Mutating a minibinder against 2-amino-4-hydroxy-6-hydroxymethyldihydropteridine pyrophosphokinase

The target is 2-amino-4-hydroxy-6-hydroxymethyldihydropteridine pyrophosphokinase from Gammaproteobacteria.

Target sequence: MIRVYIALGSNLAKPVDQVNCALEALAHMPRTKLVVCSAFYRSKPLGPQNQPDFLNAVVALDTELPPEELLDCTQAIEQNQGRVRKLERWGPRTLDLDMLLYGDRVINTERLTVPHYDMKNREFMLYPLAEIAPELVFPDGESLQTVLTHVPLNGLERW

Starting minibinder sequence: RESRTLVAKDEEETFFLFPYYEGFPPQVLISSYEGVEVHNFDSDEEALKFFKERIKGKNVKVVEY

In silico complex, binder last:
């Protein structure tokens, strides 16, 4: 099995309910074990500030699914809970599931960029990840703790 | 045989039990509109006891994964 980290985010349709549904769906995925979940966090939206705050969490999975098959599963969960993606990248979301890491692999395909392309700049991904994987080292050899010295909490707080 | 993830929920709360796995201690999450409780345990037996106590008397169905 390969260790995978997924970031969950939601700021629509009762975010706690959305994240709970997503956790259950992730636990039900084939050939996959949901290992641990971080606490839930509140963060300010990245884009338009006239939308609700986000609930964020990170989970650890162990999976036998190849990266693109795992992505198919997470996209199906997003579609079933949120169905419609907005045109604006930073607009309100019923549910986002972002693959942060897939073992030690670096993946750059049309569908998938792993490590997540911006995670080293996002407190709402890094701090929940550090809660469950404080000794994590990125594929490039940089430690999570080193990255955190450059990324302030930016108002991130427990939900 | 490995312990399984348990889920129970009603209209107000969702309860998760994630068993011990490869150095990760067992964890119980309890989420509601008021927030989330995260509880870690030294053993699956303690986590299960806590999970059962917290759902005691509630109208919930426990599902395994």
């Amino acid at each position: 099995m390969i260790r995978v980290y997924i970031a969950l985010g939601s700021n629509l349709a009762k975010p706690v309910d959305q994240v709970n549904c997503a956790l259950e769906a992730l636990a039900h995925m084939p050939r996959t074990k949901l290992v641990v979940c971080s606490a839930f966090y509140r963060s300010k939206p990245l884009g338009p500030q006239n939308q609700p705050d986000f609930l964020n969490a990170v989970v650890a999975l162990d999976t036998e699914l190849p990266p693109e098959e795992l992505l198919d599963c997470t996209q199906a969960i997003e579609q079933n809970q949120g169905r419609v993606r907005k045109l604006e990248r930073w607009g309100p979301r019923t549910l986002d599931l972002d693959m942060l890491l897939y073992g030690d692999r670096v993946i750059n395909t049309e569908r998938l960029t792993v490590p997540h392309y911006d995670m080293k700049n996002r407190e709402f991904m890094l701090y929940p990840l550090a809660e469950i994987a404080p000794e994590l080292v990125f594929p490039d050899g940089e430690s999570l703790q080193t990255v955190l010295t450059h990324v302030p909490l930016n108002g991130l707080e427990r939900w | 045989r490995e312990s399984r993830t348990l889920v129970a929920k009603d209209e107000e709360e969702t309860f998760f039990l994630f068993p011990y796995y490869e150095g990760f201690p067992p964890q119980v999450l309890i989420s509601s509109y008021e927030g989330v409780e995260v509880h870690n345990f030294d053993s699956d037996e303690e986590a299960l006891k806590f999970f059962k106590e917290r759902i005691k008397g509630k109208n919930v169905k426990v599902v395994e994964y």

All structures and binding outcomes here are computed predictions, and none has been measured.

Round 1. In the starting design, binder F16 rests against N20 and L23 on a target helix, and binder L29 against C37 on a target strand. Is predicted binding lost with F16S and L29W?

Result: Yes, predicted binding declines, and the variant cannot be placed on the target with confidence. Serine may leave the helix uncovered, or tryptophan may crowd the strand, but the two effects cannot be separated. The starting design remains the running best.

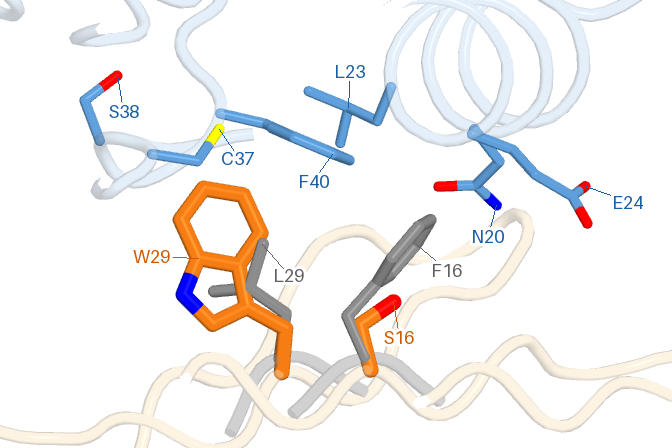
F16S and L29W laid onto the earlier pose near target N20, L23 and C37, with old side chains gray, new ones orange and target residues blue. Dashes in these pictures mark polar contacts in a single prediction; the text goes by what most predictions agree on, which may be fewer bonds.

Round 2. Binder R1 has no lasting contact with the target, while binder F24, in a loop, lies against target R3, V35 and V36. Good or bad for predicted binding: R1D with F24Y?

Result: Neither good nor bad. Y24 keeps the same packing and adds a hydrogen bond to target R3, D1 stays free of the target, and binder V7 now meets target E24. Retaining the aromatic ring probably preserves the fit. Neither mutation is carried forward.

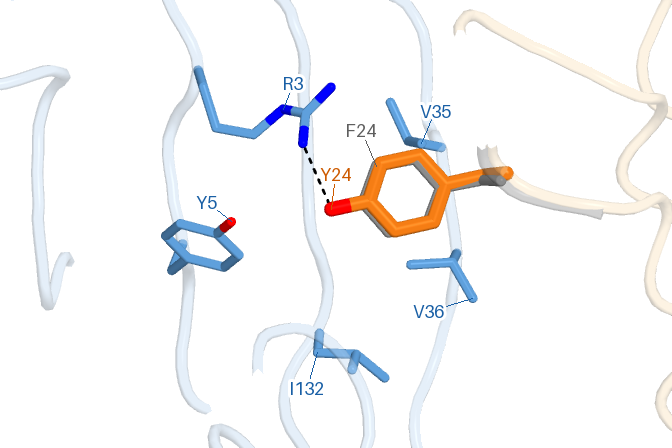
F24Y beside target R3, V35 and V36.

Round 3. Binder V7 only grazes target E24, and binder Q27, on the third strand, hydrogen-bonds to the backbone of target C37. Are V7H and Q27W likely to hurt the interaction?

Result: Yes, they likely hurt it badly, and no reliable bound arrangement emerges. A rigid indole may be unable to reach the backbone as glutamine's flexible amide does, though the histidine could share the blame. Both are dropped.

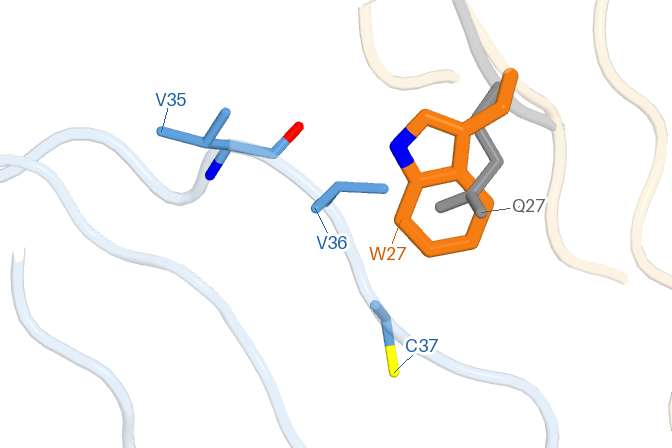
Q27W overlaid on the earlier pose, near target V35, V36 and C37.

Round 4. Binder F16 touches target N20 and L23, and binder F24 touches target R3, V35 and V36. Binder Y65 lies along target E24, A27 and H28, hydrogen-bonding to the glutamate. Is the combination of F16Y, F24Y and Y65Q predicted to be affinity-enhancing, affinity-reducing or affinity-neutral?

Result: Strongly affinity-reducing in the prediction, with no dependable model of the complex. Since F24Y is tolerated in round 2, suspicion falls on burying a hydroxyl at position 16 or losing the ring at position 65. The running best is unchanged.

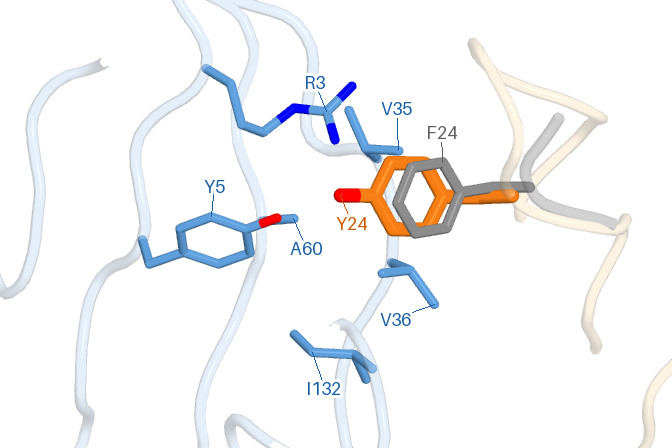
F24Y superimposed on the earlier pose, among target R3, Y5, V35, V36 and I132.

Round 5. Binder Q27 makes its hydrogen bond to the main chain of target C37. Does Q27I alone damage modelled binding?

Result: It does; modelled binding suffers greatly, and the binder's placement becomes uncertain. Isoleucine's side chain cannot hydrogen-bond, so this single mutation suggests that the polar link to the target strand is an important anchor. Q27 stays.

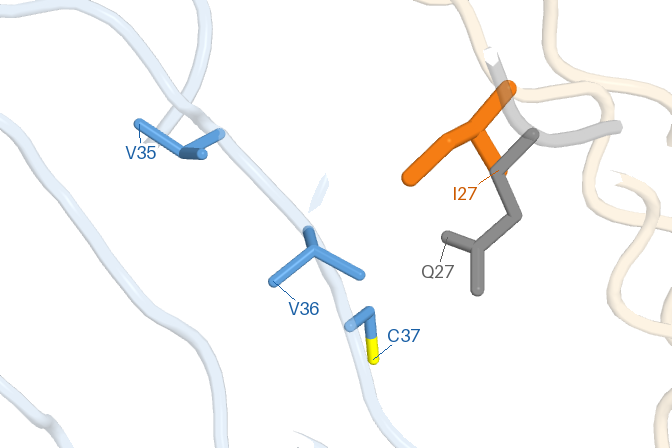
Q27I next to target V35, V36 and C37.

Round 6. Binder F24 covers target R3, V35 and V36, and binder S31, on the third strand, hydrogen-bonds to target N20. True or false: the variant with F24V and S31N is predicted to bind less tightly than the running best?

Result: True, it is predicted to bind less tightly, and its contacts cannot be trusted. Valine may be too short to replace the ring, or asparagine too long to reproduce serine's hydrogen bond. Neither is kept.

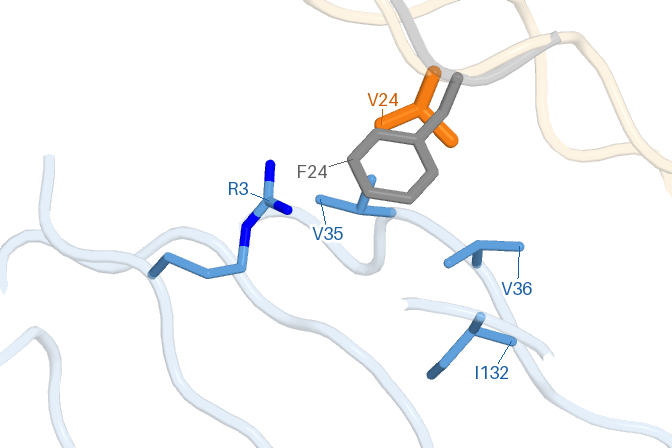
F24V facing target R3, V35, V36 and I132.

Round 7. The ring of binder F24 sits on the patch formed by target R3, V35 and V36. Is predicted binding lost with F24W?

Result: No, predicted binding is preserved at about the same level. W24 holds the same partners and also reaches target I132. The patch apparently has room for a larger aromatic group without rewarding the extra size, and the running best keeps F24.

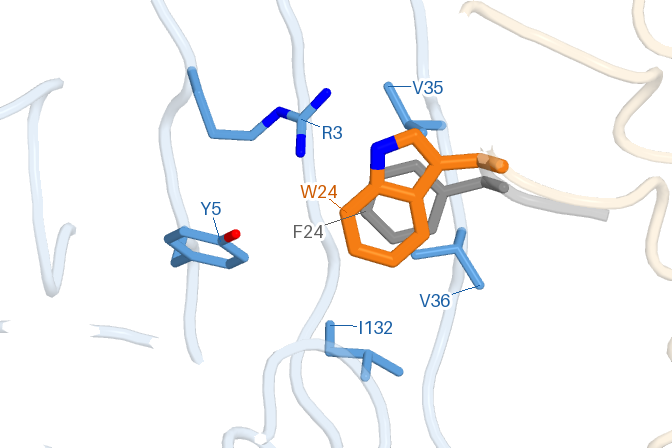
F24W with target R3, Y5, V35, V36 and I132.

Round 8. The amide of binder Q27 bonds to the backbone of target C37. Good or bad for predicted binding: Q27Y?

Result: Very bad, and the prediction offers no convincing complex. Tyrosine can hydrogen-bond, but its hydroxyl sits at the far end of a stiff ring, probably out of position for this backbone. The mutation is discarded.

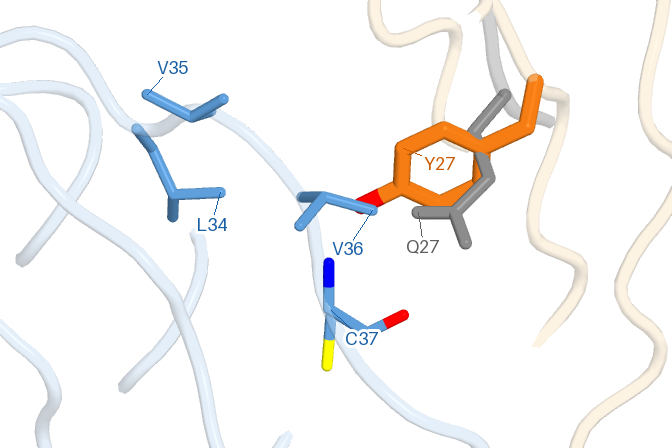
Q27Y laid onto the earlier pose along target L34, V35, V36 and C37.

Round 9. Binder F16 contacts target N20 and L23, binder Y65 contacts target E24, A27 and H28, and binder N40 has no regular partner. Could you say whether F16Y, N40Y and Y65N are likely to hurt the interaction?

Result: Yes, they likely hurt it severely, leaving the binding mode unresolved. As in round 4, F16Y accompanies the replacement of Y65 by an amide. This points toward the contacts with the target helix without showing which matters, and N40Y may also contribute. None is retained.

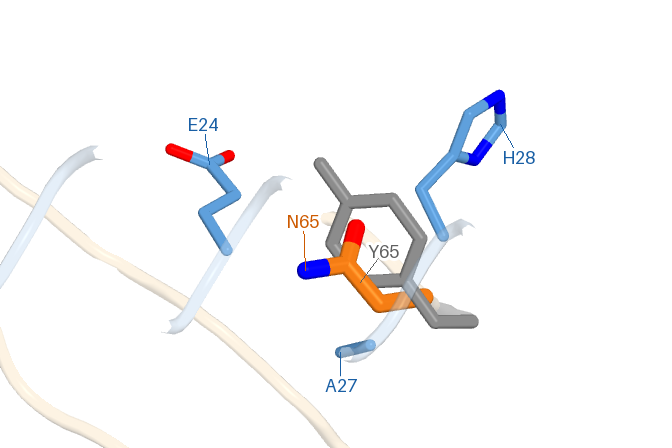
Y65N overlaid on the earlier pose, beside target E24, A27 and H28.

Round 10. Binder Y21 leans on target K33, V35 and D62 and hydrogen-bonds to the aspartate, while its loop neighbour F24 meets target R3, V35 and V36. How would you categorise Y21I with F24I: predicted to enhance affinity, reduce it or leave it alone?

Result: Predicted to reduce it sharply, with no trustworthy placement. Removing both rings probably costs the loop much of its packing surface, although neither mutation is tested alone. The running best stands.

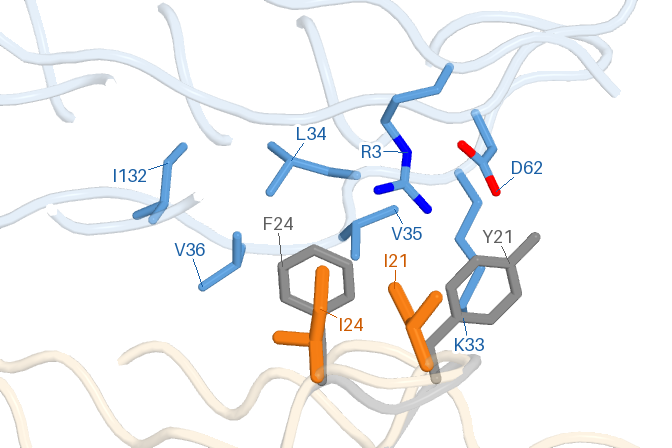
Y21I and F24I placed on the earlier pose, near target R3, K33, V35, V36 and D62.

Round 11. Binder F24 presents a flat ring to target R3, V35 and V36. Does F24L damage computed binding?

Result: It does; computed binding suffers, and the bound arrangement is unclear. Leucine is also hydrophobic, so greasiness alone seems insufficient. With tyrosine and tryptophan tolerated, the likely preference is for an aromatic face. F24 remains.

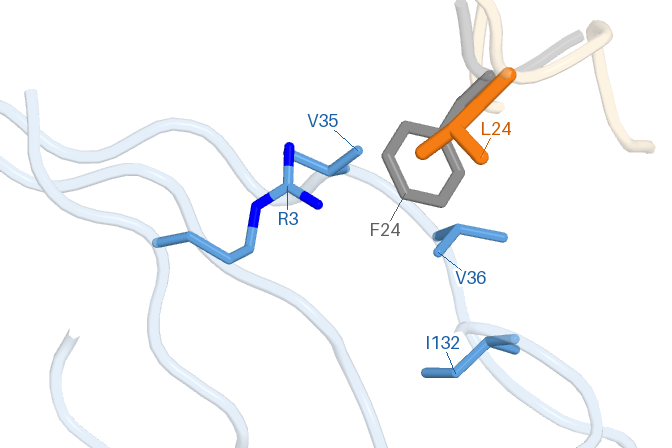
F24L against target R3, V35, V36 and I132.

Round 12. Binder F18, on the second strand, presses against target L34. True or false: the F18K variant is expected to bind less tightly than the running best?

Result: True, weaker binding is expected, and the model settles on no firm position for the binder. Lysine puts a charge where a ring met a nonpolar residue, and shielding that charge from water is probably costly. F18 is kept.

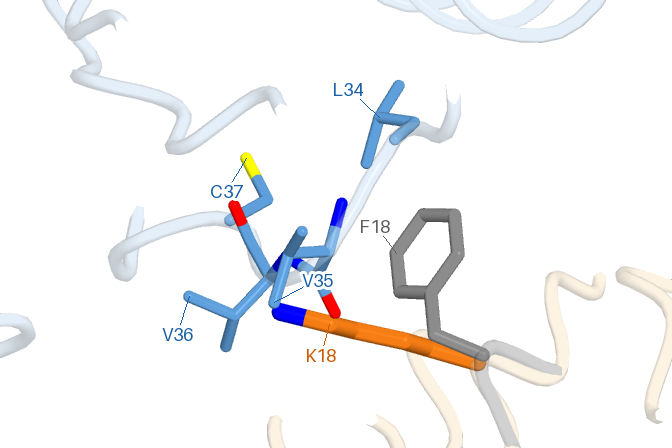
F18K superimposed on the earlier pose, by target L34, V35, V36 and C37.

Round 13. Binder Y33 sits in a loop and makes no consistent contact with the target. Is predicted binding lost with Y33E?

Result: No, predicted binding makes a large gain, and this variant becomes the running best. E33 lies against target K14 and V16, hydrogen-bonds to the V16 backbone, and uses its own backbone to bond to target W159. Elsewhere, binder V7, F18 and L29 gain packing with target E24, C37 and F40, respectively. Glutamate may help seat the loop at the start of the target helix, where backbone amides often welcome a negative charge, apparently outweighing repulsion from nearby target D17.

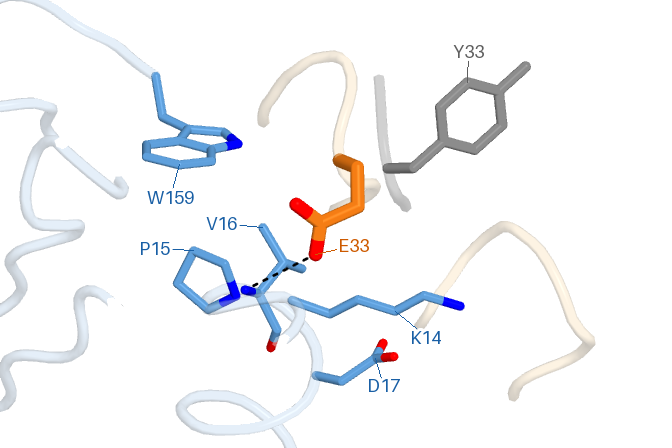
Y33E among target K14, P15, V16, D17 and W159.

Round 14. Binder T14, on the second strand, touches and hydrogen-bonds to target N20. Binder Y21 contacts target K33, V35 and D62, and binder F24 contacts target R3, V35 and V36. Good or bad for predicted binding: T14Y, Y21A and F24Y?

Result: Good, by the prediction, and all three join E33 in the running best. Y14 gives up the hydrogen bond but spans target N20 and E24, while A21 touches only target V35. Y24 keeps its packing, adds target I132, and hydrogen-bonds to target Y5 and the I132 backbone.

Around them, the backbone of binder E22 bonds to target R3, binder Q27 meets target V36, and binder F18 trades target C37 for V35. Binder L29 and E33 lose their packing with target F40 and V16, respectively. Because F24Y brings no gain in round 2, the small alanine may be letting the loop settle differently, or Y14 may supply the benefit.

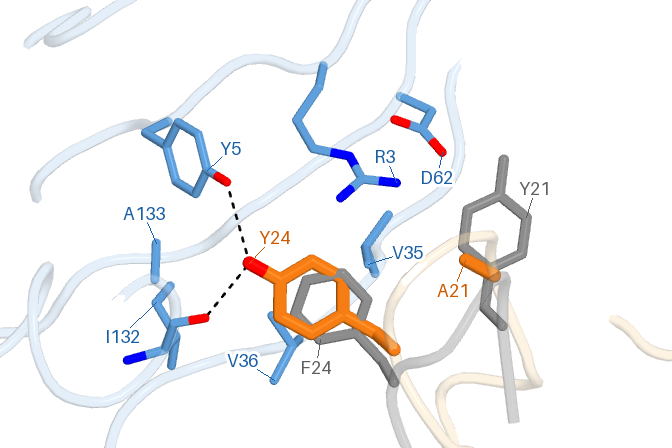
F24Y and Y21A with target R3, Y5, V35, D62 and I132.

Round 15. Binder Y14 covers target N20 and E24, while binder Y24 nestles among target R3, V35, V36 and I132, bonding to Y5 and the I132 backbone. Would you expect Y14Q and Y24E to hurt the interaction?

Result: Yes, they likely hurt it a great deal, and no credible complex is found. Glutamate might seem a natural partner for target R3, but losing the ring at position 24 probably matters more, as F24L suggests. Y14Q may add to the loss. Both tyrosines stay.

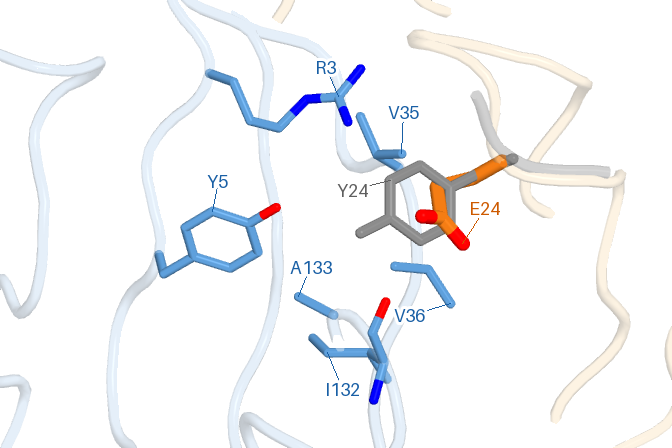
Y24E laid onto the earlier pose, near target R3, Y5, V35, V36 and I132.

Round 16. Binder Q27 touches target V36 and bonds to the target C37 backbone. The binder's own V36, on its fourth strand, rests on target A39 and F40. Is Q27L with V36Y predicted to be affinity-enhancing, affinity-reducing or affinity-neutral?

Result: Predicted to be heavily affinity-reducing, with the binder's position in doubt. Leucine lacks a hydrogen-bonding side chain, just as isoleucine does, which could explain the drop by itself. Whether tyrosine fits at binder position 36 remains open. Neither is adopted.

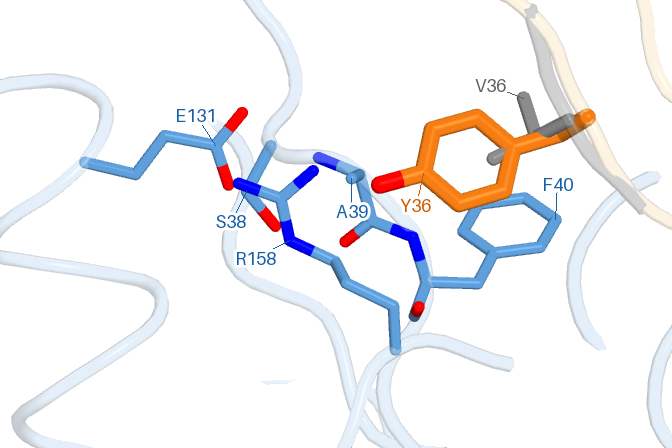
Binder V36Y overlaid on the earlier pose, beside target S38, A39 and F40.

Round 17. Binder E13 has no stable target partner, binder Y14 lies over target N20 and E24, and binder Y65 meets target A27 and H28 while touching and hydrogen-bonding to E24. Do E13Q, Y14T and Y65R damage modelled binding?

Result: They do; modelled binding suffers, and the running best holds. Q13 remains unengaged, T14 regains its hydrogen bond to target N20 but loses E24, and R65 keeps the tyrosine's neighbours while forming a salt bridge with target E24. Aromatic coverage of this helix may be worth more than the new polar links, though no single mutation can be blamed.

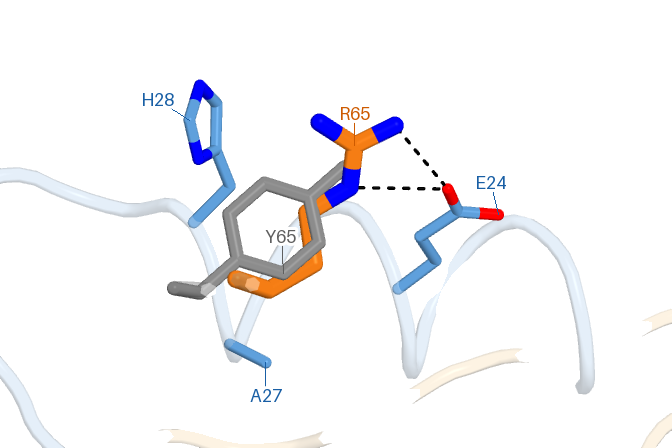
Y65R alongside target E24, A27 and H28.

Round 18. Binder Q27 engages target V36 and the C37 backbone, while binder S32, on the same strand as Q27, just brushes target V16. True or false: the variant with Q27Y and S32V is predicted to bind less tightly than the running best?

Result: True, far less tightly in the prediction, and no contacts can be assigned reliably. Q27Y alone is very costly in round 8, so it is the likelier cause, and little can be inferred about S32V. Both are set aside.

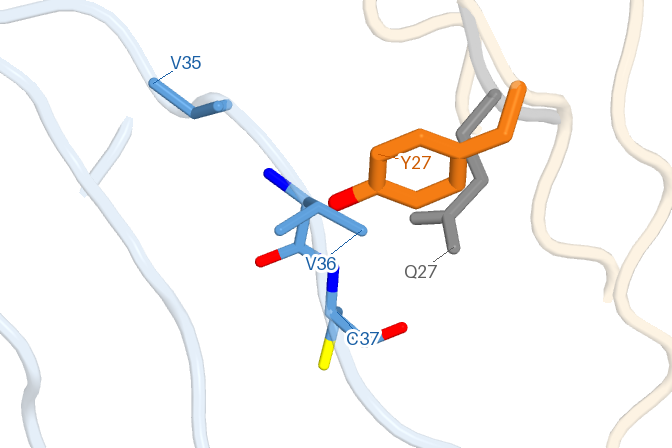
Q27Y placed on the earlier pose, facing target V35, V36 and C37.

Round 19. Binder N40, on the fourth strand, and binder V63, on the fifth, both lack persistent target contacts. Is predicted binding lost with N40F and V63T?

Result: No, predicted binding improves, and both enter the running best. Binder F40 now reaches target V36, T63 still has no steady partner, and binder Y24 loses its hydrogen bond to target Y5. The added nonpolar contact is the plausible source of the gain, although an indirect effect of T63 cannot be excluded.

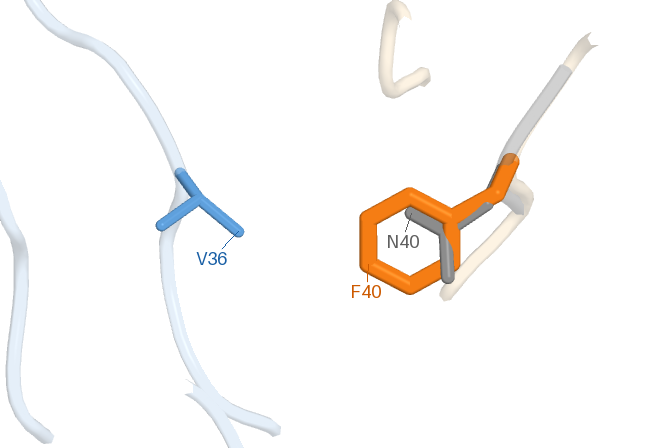
Binder N40F next to target V36.

The best design overall comes from round 19. It carries T14Y, Y21A, F24Y, Y33E, N40F and V63T, has a confidently modelled interface, and is predicted to bind far better than the starting design.

Final minibinder sequence: RESRTLVAKDEEEYFFLFPYAEGYPPQVLISSEEGVEVHFFDSDEEALKFFKERIKGKNVKVTEY

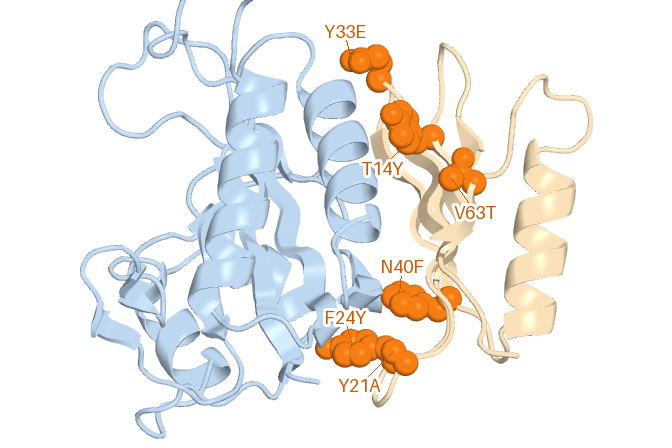
The whole final complex, with the target pale blue, the binder pale orange and side chains that differ from the start shown as orange spheres.

Along the target strand from K33 to C37, the predictions favor a backbone hydrogen bond surrounded by nonpolar packing. That means glutamine at binder position 27, phenylalanine at 18 and an aromatic ring at 24. Binder L29 and F40 extend this packing, and position 21 can be as small as alanine, at least alongside Y14 and Y24.

On the target helix from N20 to H28, the favored designs place aromatic side chains at binder positions 14, 16 and 65, although that evidence comes from combined mutations. They also retain the salt bridge from binder K9 to target E24 and the hydrogen bond from binder S31 to target N20. Glutamate at binder position 33 gives the one large predicted gain traceable to a single mutation, yet in the final model its only steady feature is proximity to the like-charged target D17, so the final contacts do not explain its value.

The predictions argue against aliphatic or aromatic replacements for binder Q27, non-aromatic side chains at position 24 and lysine at position 18, and, less certainly, against giving up the rings that cover the target helix.